Designing a minibinder for ribosomal protein bS6

The target is small ribosomal subunit protein bS6 from Bacillota.

Target sequence: MRNYELLYIVKPTLDDEAREATLNKIKDIITSANGEVGEVDVWGSRKLAYPIQKFRDGVYTLVNFKADVDFPKELDRRLKIAEDVIRHVIVAQDEK

Starting binder sequence: DEEEEESDEEKLARFRKILQRIIEQVEARKVSSEEALEQLGSLLRAARRQGVSKSFIFEVRIAMLDVAQ

Modelled complex:
Amino acid sequence: MRNYELLYIVKPTLDDEAREATLNKIKDIITSANGEVGEVDVWGSRKLAYPIQKFRDGVYTLVNFKADVDFPKELDRRLKIAEDVIRHVIVAQDEK
Amino acid sequence: DEEEEESDEEKLARFRKILQRIIEQVEARKVSSEEALEQLGSLLRAARRQGVSKSFIFEVRIAMLDVAQ
Repeated sequence: MRNYELLYIVKPTLDDEAREATLNKIKDIITSANGEVGEVDVWGSRKLAYPIQKFRDGVYTLVNFKADVDFPKELDRRLKIAEDVIRHVIVAQDEK
Repeated sequence: DEEEEESDEEKLARFRKILQRIIEQVEARKVSSEEALEQLGSLLRAARRQGVSKSFIFEVRIAMLDVAQ
């Protein structure tokens, strides 16, 4: 089991119910693979300290989770075909 | 602790230069998205380990999302 973070953006046109459903679906994918969902941080509207990249409209959510090393590839695959997720990245959070 | 080596401002400036260089290499197509994500992930972990500001960590995460498209 390793520590990961998932950061994803959903369409800004989603209402609160659709956004919550997307988050719950992601949680279910993780727990169904015997992963553990940790802290979830919904960023909402975004503000950067300074603009260094193209900003994308949408609702940003950070999900900390623990899972086996093979699982992030499956989560990545599932999110690539998710209709409401316009962008995502999964980052290993290993202490080293 | 690395407090004696750099001020917080100097440390942040050094980390921001690294981030900018990675972004420039992606924009110039000198590195692949996968290579850039590995470099950004390493930068994120180093920034966390060395206590670089939370706002910088958010910026690295945003850069990773931008590259991941």

All structures here are computed, and each outcome comes from comparing predicted interfaces rather than from measurement.

1. Binder L65, in helix 3, rests against target L7, I9, Y60, R87, H88 and V89, with a backbone hydrogen bond to R87. If L65I is made, would you predict a stronger or weaker binder? Result: Stronger, and this mutant becomes the current lead. I65 keeps the backbone bond and trades Y60 for target Y8. Binder I62 also reaches target W43, and binder D66 gains a backbone bond to target Y50. Isoleucine's branched shape probably fits this largely hydrophobic strand surface better.

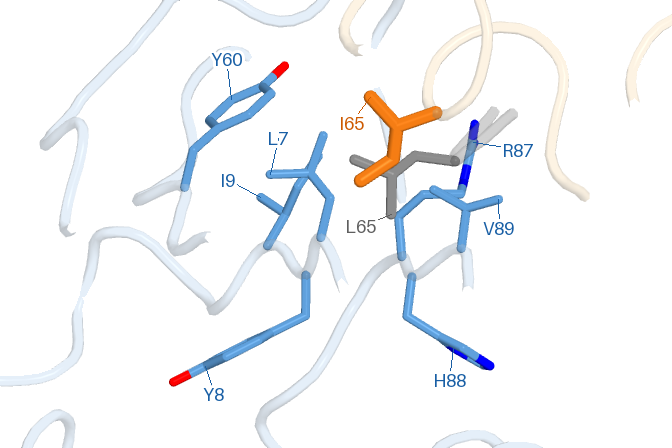
Binder L65I among target L7, Y8, I9, Y60 and R87 to V89, with the old side chain gray, the new one orange and target residues blue. Each close-up shows one of several predicted models, with close polar atoms joined by dashes; a bond that most other predictions lack is treated as absent in the text.

2. Binder R48, in helix 2, hydrogen-bonds to target Q93. Say what R48Q is predicted to do to the interaction. Result: It loosens it greatly, so R48 stays. Q48 only grazes Q93. The shorter, neutral side chain probably lacks both the reach for that bond and the charge to attract target E5, which R48 pairs with in the starting design.

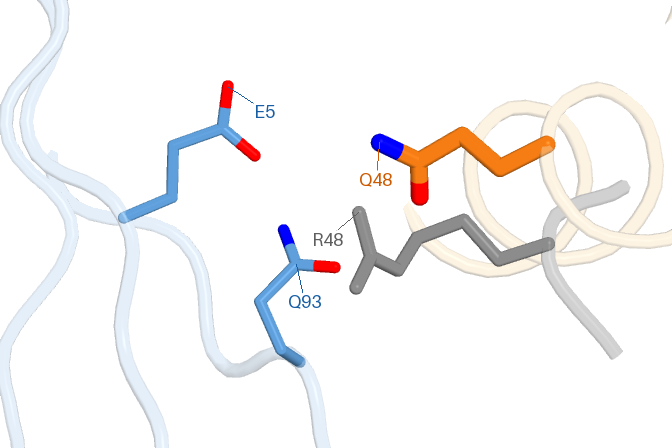
Binder R48Q with target E5 and Q93.

3. Binder R49, in helix 2, has no consistent contact with the target. True or false: R49Q makes the predicted binding weaker. Result: True, and the substitution is dropped. Q49 makes no lasting contact either, so the contacts do not explain the decline. Losing a positive charge near the target's acidic tail is one possible cause.

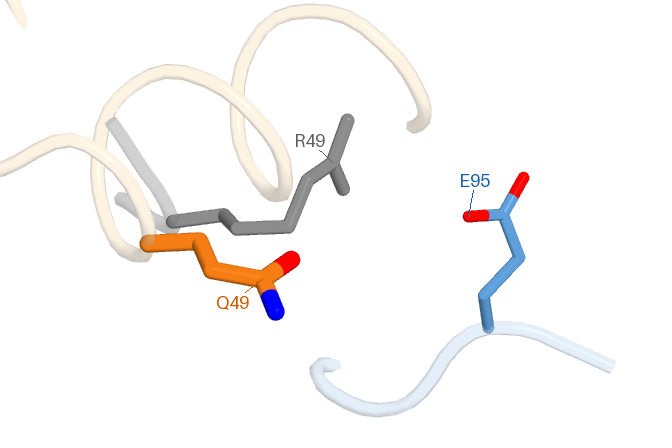
Binder R49Q with target E95.

4. Binder R45, in helix 2, hydrogen-bonds to the backbone of target A92 and lies along Q93 and E95. Would ordering R45E be expected to give a better binder than the current lead? Result: No, a far worse one. The binder docks differently, and E45 finds no stable partner. Glutamate cannot donate a hydrogen bond to the backbone, and it is probably repelled by target D94 and E95.

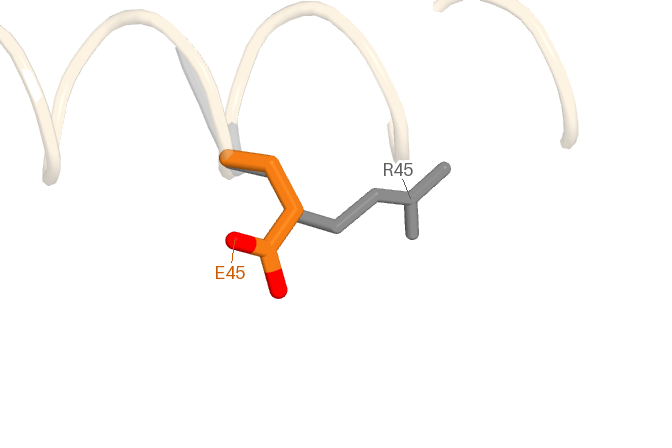
Binder R45E, with the old binder laid onto the new pose and no target residue close enough to draw.

5. In helix 3, binder F58 touches target W43 and R46, while binder I62 touches target W43 and Y60. Is the target predicted to be bound less tightly after F58H+I62E? Result: Yes, much less tightly. Both new residues touch W43, and E62 forms a salt bridge with R46, but the F58 contact with R46, the I62 contact with Y60 and binder D66's backbone bond to target Y50 disappear. Placing a charge beside an aromatic surface may cost more than the bridge returns, though neither substitution is tested alone.

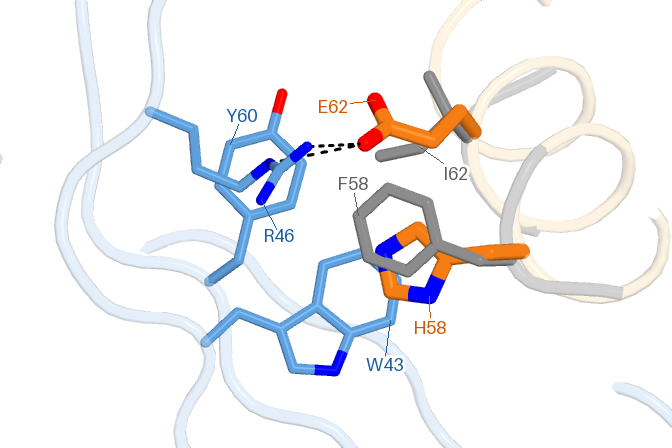
Binder F58H+I62E with target W43, R46 and Y60.

6. Binder G41, in helix 2, just brushes target V91, and binder I62 sits against target W43 and Y60. Evaluate G41W+I62G as a prediction: better binder, worse binder, or equivalent? Result: Much worse, with no reliable docking arrangement. Tryptophan may crowd the space by V91, while glycine removes a hydrophobic side chain and tends to destabilize a helix. Either could be responsible.

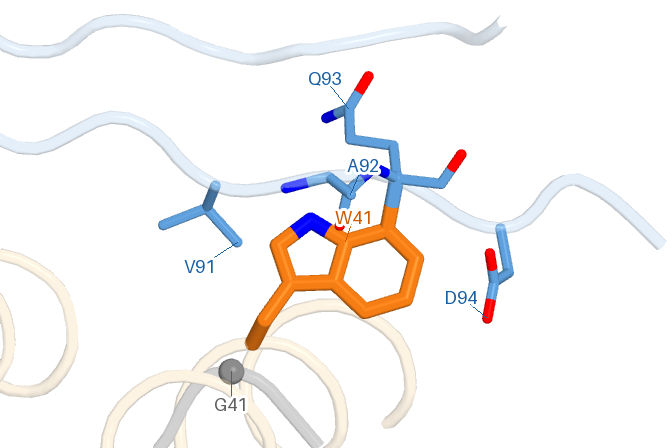
Binder G41W with target V91, A92, Q93 and D94.

7. Binder L44, in helix 2, leans on target V91. Binder D66, in helix 3, touches target A49 and makes a backbone bond to Y50. If L44K+D66E is made, would you expect a stronger or weaker binder? Result: Far weaker in the prediction, which cannot place the binder with confidence. Lysine brings charge to a hydrophobic contact and may disturb the binder's own packing, but its effect cannot be separated from that of the longer acid at 66.

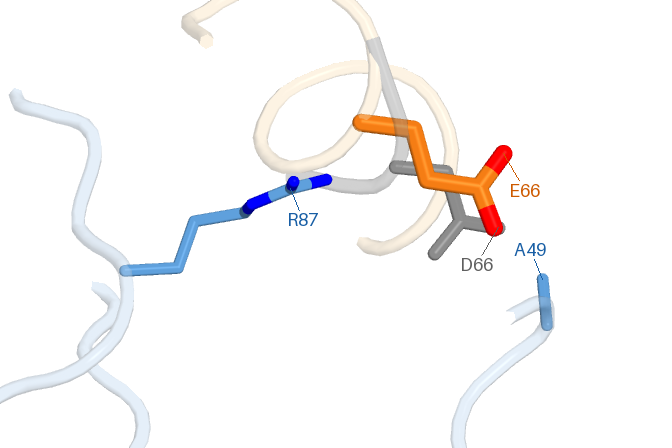
Binder D66E with target A49 and R87.

8. Binder F58 contacts target W43 and R46, and binder D66 contacts target A49 and the Y50 loop through a backbone bond. Say what F58Q+D66M does to the modelled interaction. Result: It tightens it, and this mutant becomes the current lead. Q58 stays against W43. M66 nestles against A49 and Y50, with backbone bonds to both Y50 and target R87, although binder I62 loses target Y60. A flexible, nonpolar methionine plausibly suits this loop better than an acid, but the credit belongs to the pair.

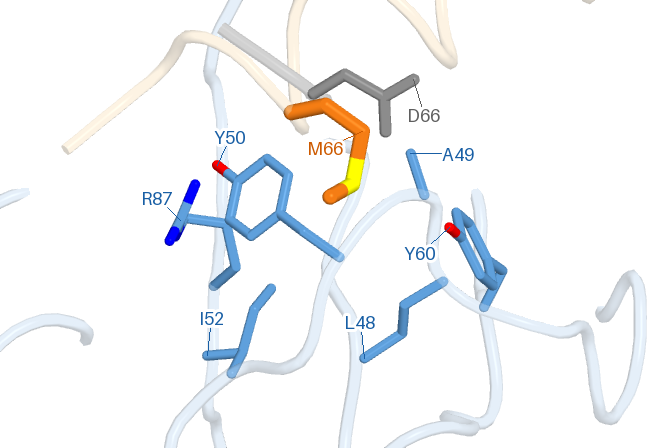
Binder D66M with target L48, A49, Y50, I52, Y60 and R87.

9. Binder S42, in helix 2, has no regular target partner. Binder R61, in helix 3, forms a salt bridge with target E5 and touches W43 and L62. True or false: S42N+R61Q weakens predicted binding. Result: False, it strengthens it, and both substitutions join the current lead. N42 still makes no steady contact, while Q61 hydrogen-bonds to E5 and stays against W43. Glutamine may satisfy E5 without burying a bulky charged group beside hydrophobic residues, though a contribution from N42 cannot be excluded.

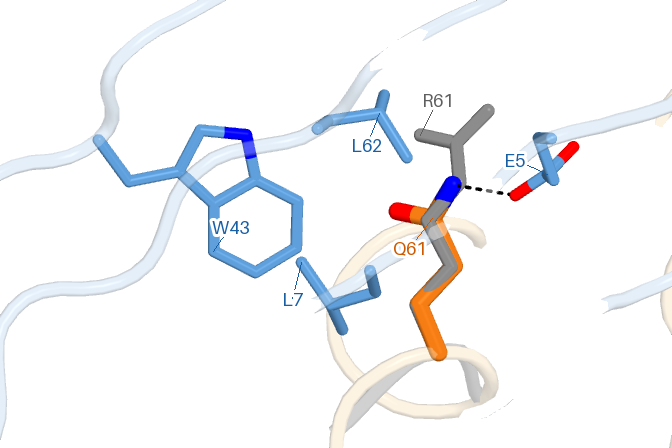
Binder R61Q with target E5, L7, W43 and L62.

10. Binder Q61 hydrogen-bonds to target E5 and adjoins W43. Would ordering Q61W give a better predicted binder than the current lead? Result: No, a far worse one. W61 spreads over target E5, L7, W43, L62, V89 and V91, but the hydrogen bond is gone. Binder I65 and M66 lose their backbone bonds to target R87, and binder R49 loses the salt bridge it makes to target E95 in the current lead. The large ring probably wedges helix 3 out of position, so broader contact need not mean a better fit.

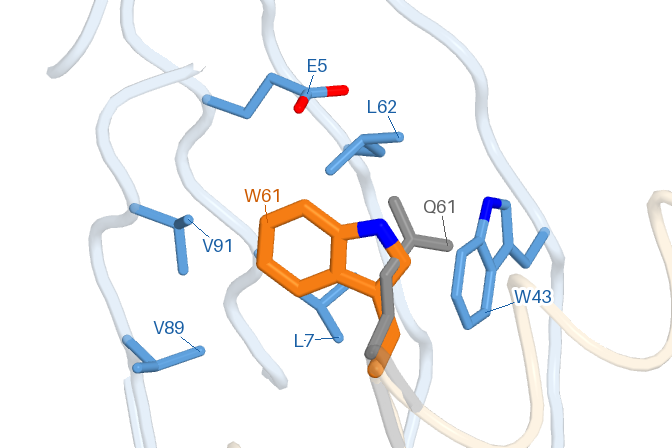
Binder Q61W with target E5, L7, W43, L62, V89 and V91.

11. Binder I65 covers target L7 to I9 and R87 to V89, with a backbone bond to R87. Binder Q69, at the chain's end, only skims target R87. Is the target expected to be bound less tightly after I65S+Q69H? Result: Yes, far less tightly. S65 retains only V89, while H69 still skims R87. Binder I23 gains target I52 and binder I62 gains target R46 and Y60, but binder R45 lets go of the target's tail. Small, polar serine probably leaves the hydrophobic patch unfilled, although it is not tested alone.

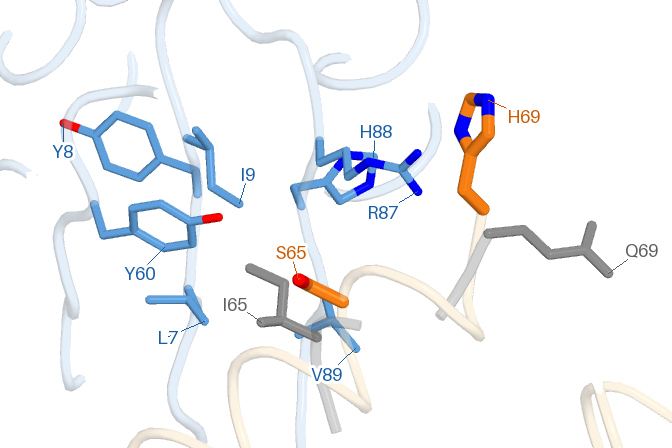
Binder I65S+Q69H with target L7, Y8, I9, Y60 and R87 to V89.

12. Binder R45 bonds to the backbone of target A92 and runs along Q93, D94 and E95. Evaluate the prediction for R45Q: better binder, worse binder, or equivalent? Result: Much worse. Q45 touches only D94, and binder R49 loses its bridge to target E95. Avoiding a negative charge is evidently not enough here; the side chain seems to need the reach to bond with A92 and lie along the tail.

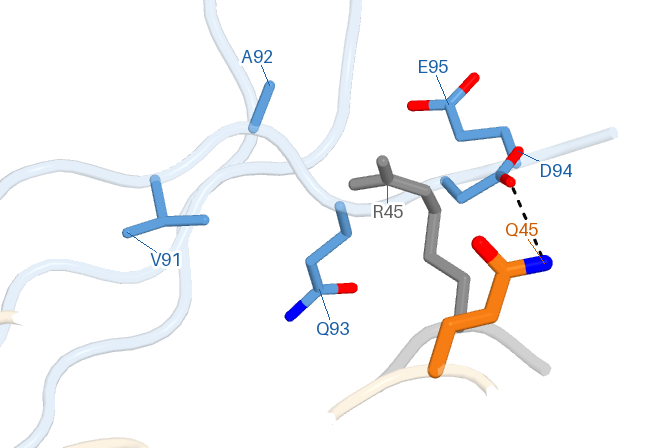
Binder R45Q with target V91, A92, Q93, D94 and E95.

13. Binder I65 occupies the patch formed by target L7 to I9 and R87 to V89. If I65V is made, would you call the modelled result a stronger or weaker binder? Result: Far weaker. V65 keeps most of the patch but loses Y8 and the backbone bond to R87. Binder I62 and M66 gain target Y60, while M66 loses target A49 and binder R45 and R49 hold less of the tail. Valine is branched like isoleucine but one carbon smaller, which suggests that filling the space matters as well as shape.

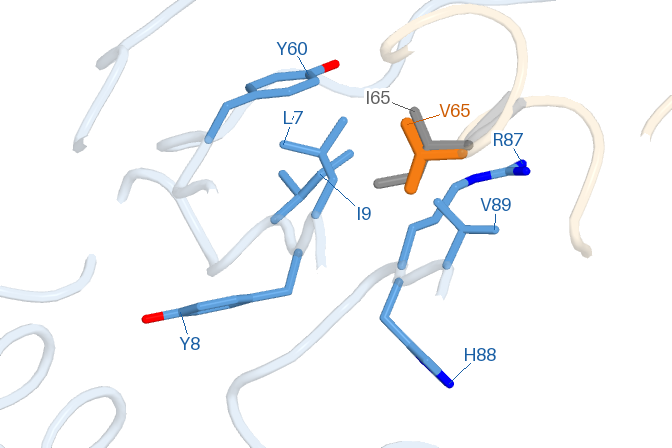
Binder I65V with target L7, Y8, I9, Y60 and R87 to V89.

14. Binder M66 lies against target A49 and Y50, with backbone bonds to Y50 and R87. Say what M66Y is expected to do to the interaction. Result: It loosens it sharply. Y66 gives up these contacts and meets target K54 instead, and binder A68 loses its backbone bond to target R87. The rigid ring probably cannot settle where methionine does, displacing the end of the helix.

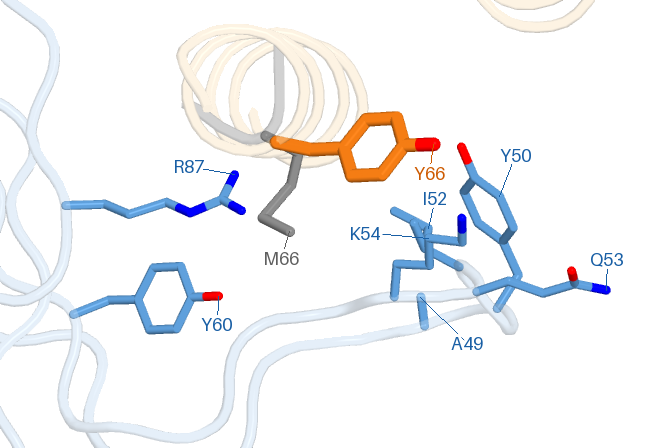
Binder M66Y with target A49, Y50, I52, Q53, K54, Y60 and R87.

15. Binder I65 spans target L7 to I9 and R87 to V89 and bonds to R87 through its backbone. True or false: I65F makes the binder weaker in the prediction. Result: True, much weaker, and no trustworthy docked structure emerges. Phenylalanine is hydrophobic but probably too bulky. Taken with leucine, serine and valine, it suggests a site with narrow limits on size and shape.

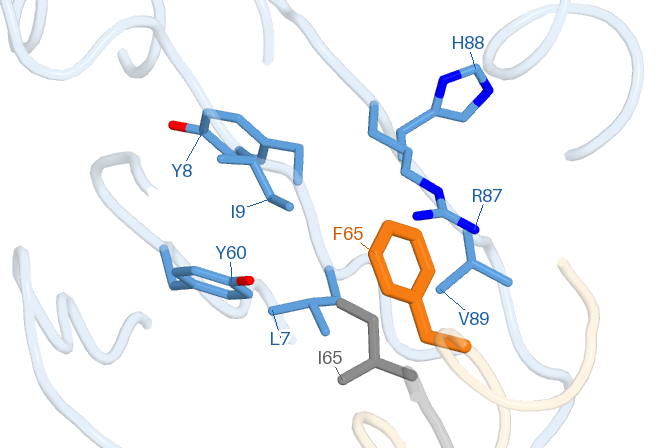
Binder I65F with target L7, Y8, I9, Y60 and R87 to V89.

16. Binder G41 scarcely reaches target V91, while binder R45 bonds to the backbone of target A92 and follows Q93 to E95. Would ordering G41M+R45W be expected to give a better binder? Result: No, a roughly equivalent one, and the current lead stays. M41 rests on V91. W45 keeps the A92 bond and lies along A92 to D94, and binder R49 switches its bridge from target E95 to D94. A large hydrogen-bond donor may be able to stand in for arginine, though M41 could be offsetting a loss.

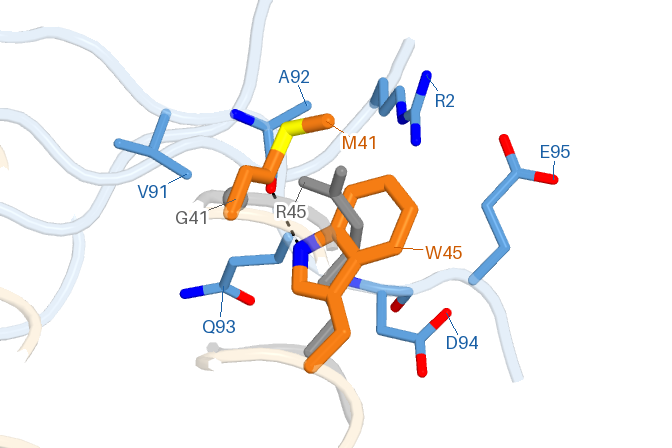
Binder G41M+R45W with target R2 and V91 to E95.

17. Binder Q61 bonds to target E5 and touches W43. Binder A68, in the terminal loop, touches target V89 and makes a backbone bond to R87. Is the target predicted to be bound less tightly after Q61W+A68V? Result: Yes, much less tightly. W61 again spreads from E5 to V91, and V68 only grazes target R87 and H88. Binder I62 loses target W43, and binder I65 loses target Y8 and its R87 bond. Since Q61W alone also fares very poorly, A68V offers no rescue, and its own effect is unclear.

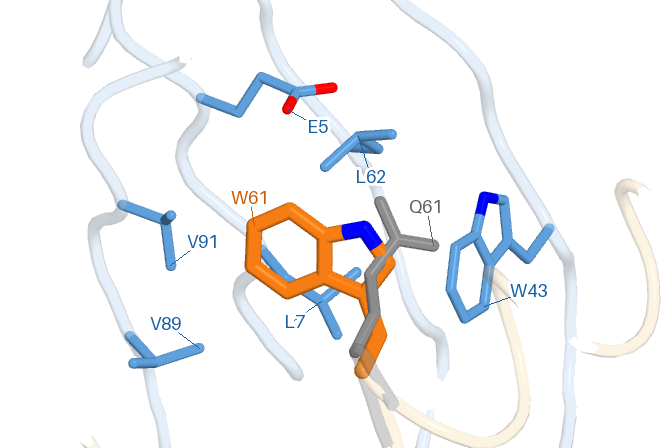
Binder Q61W with target E5, L7, W43, L62, V89 and V91.

The best design overall is mutant 9, carrying S42N+F58Q+R61Q+L65I+D66M. It is predicted to bind far better than the starting design, and its interface is modelled with confidence.

Final binder sequence: DEEEEESDEEKLARFRKILQRIIEQVEARKVSSEEALEQLGNLLRAARRQGVSKSFIQEVQIAMIMVAQ

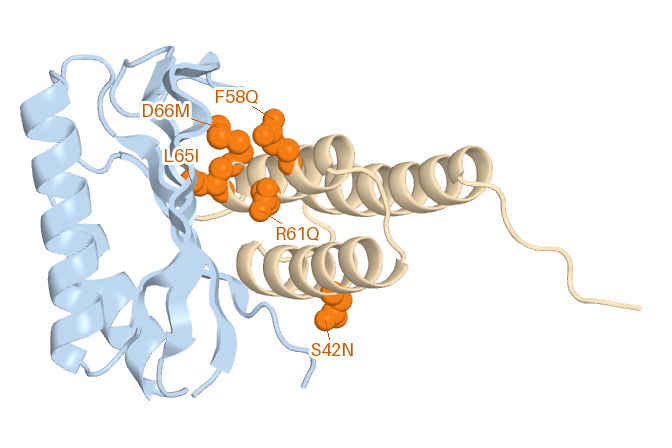
The final complex, with the target pale blue, the binder pale orange and side chains that differ from the start as orange spheres.

The predictions favor a binder whose helix 3 fits closely against the target's strands. Isoleucine is preferred at binder position 65, on target L7 to I9 and R87 to V89, flanked by M64 on target V89 and V91 and a flexible M66 on target A49 and Y50. Backbone bonds from binder 65, 66 and 68 to target R87 appear to secure this end. Around target W43, the favored set is a hydrophobic I62, a Q61 that bonds to target E5, and a Q58 that bonds to target R46, though both glutamines enter alongside other substitutions.

In helix 2, the predictions favor long, positive side chains: binder R48 paired with target E5, R49 with E95, and R45 bonding to the backbone of A92. Tryptophan at 45 is tolerated in combination with M41.

They disfavor glutamine at any of those arginines, an acid at 45, the large rings tried at 61, 65 and 66, and a smaller side chain at 65. Charge at 44 or 62, glycine at 62 and tryptophan at 41 also look risky, but that evidence comes only from paired substitutions.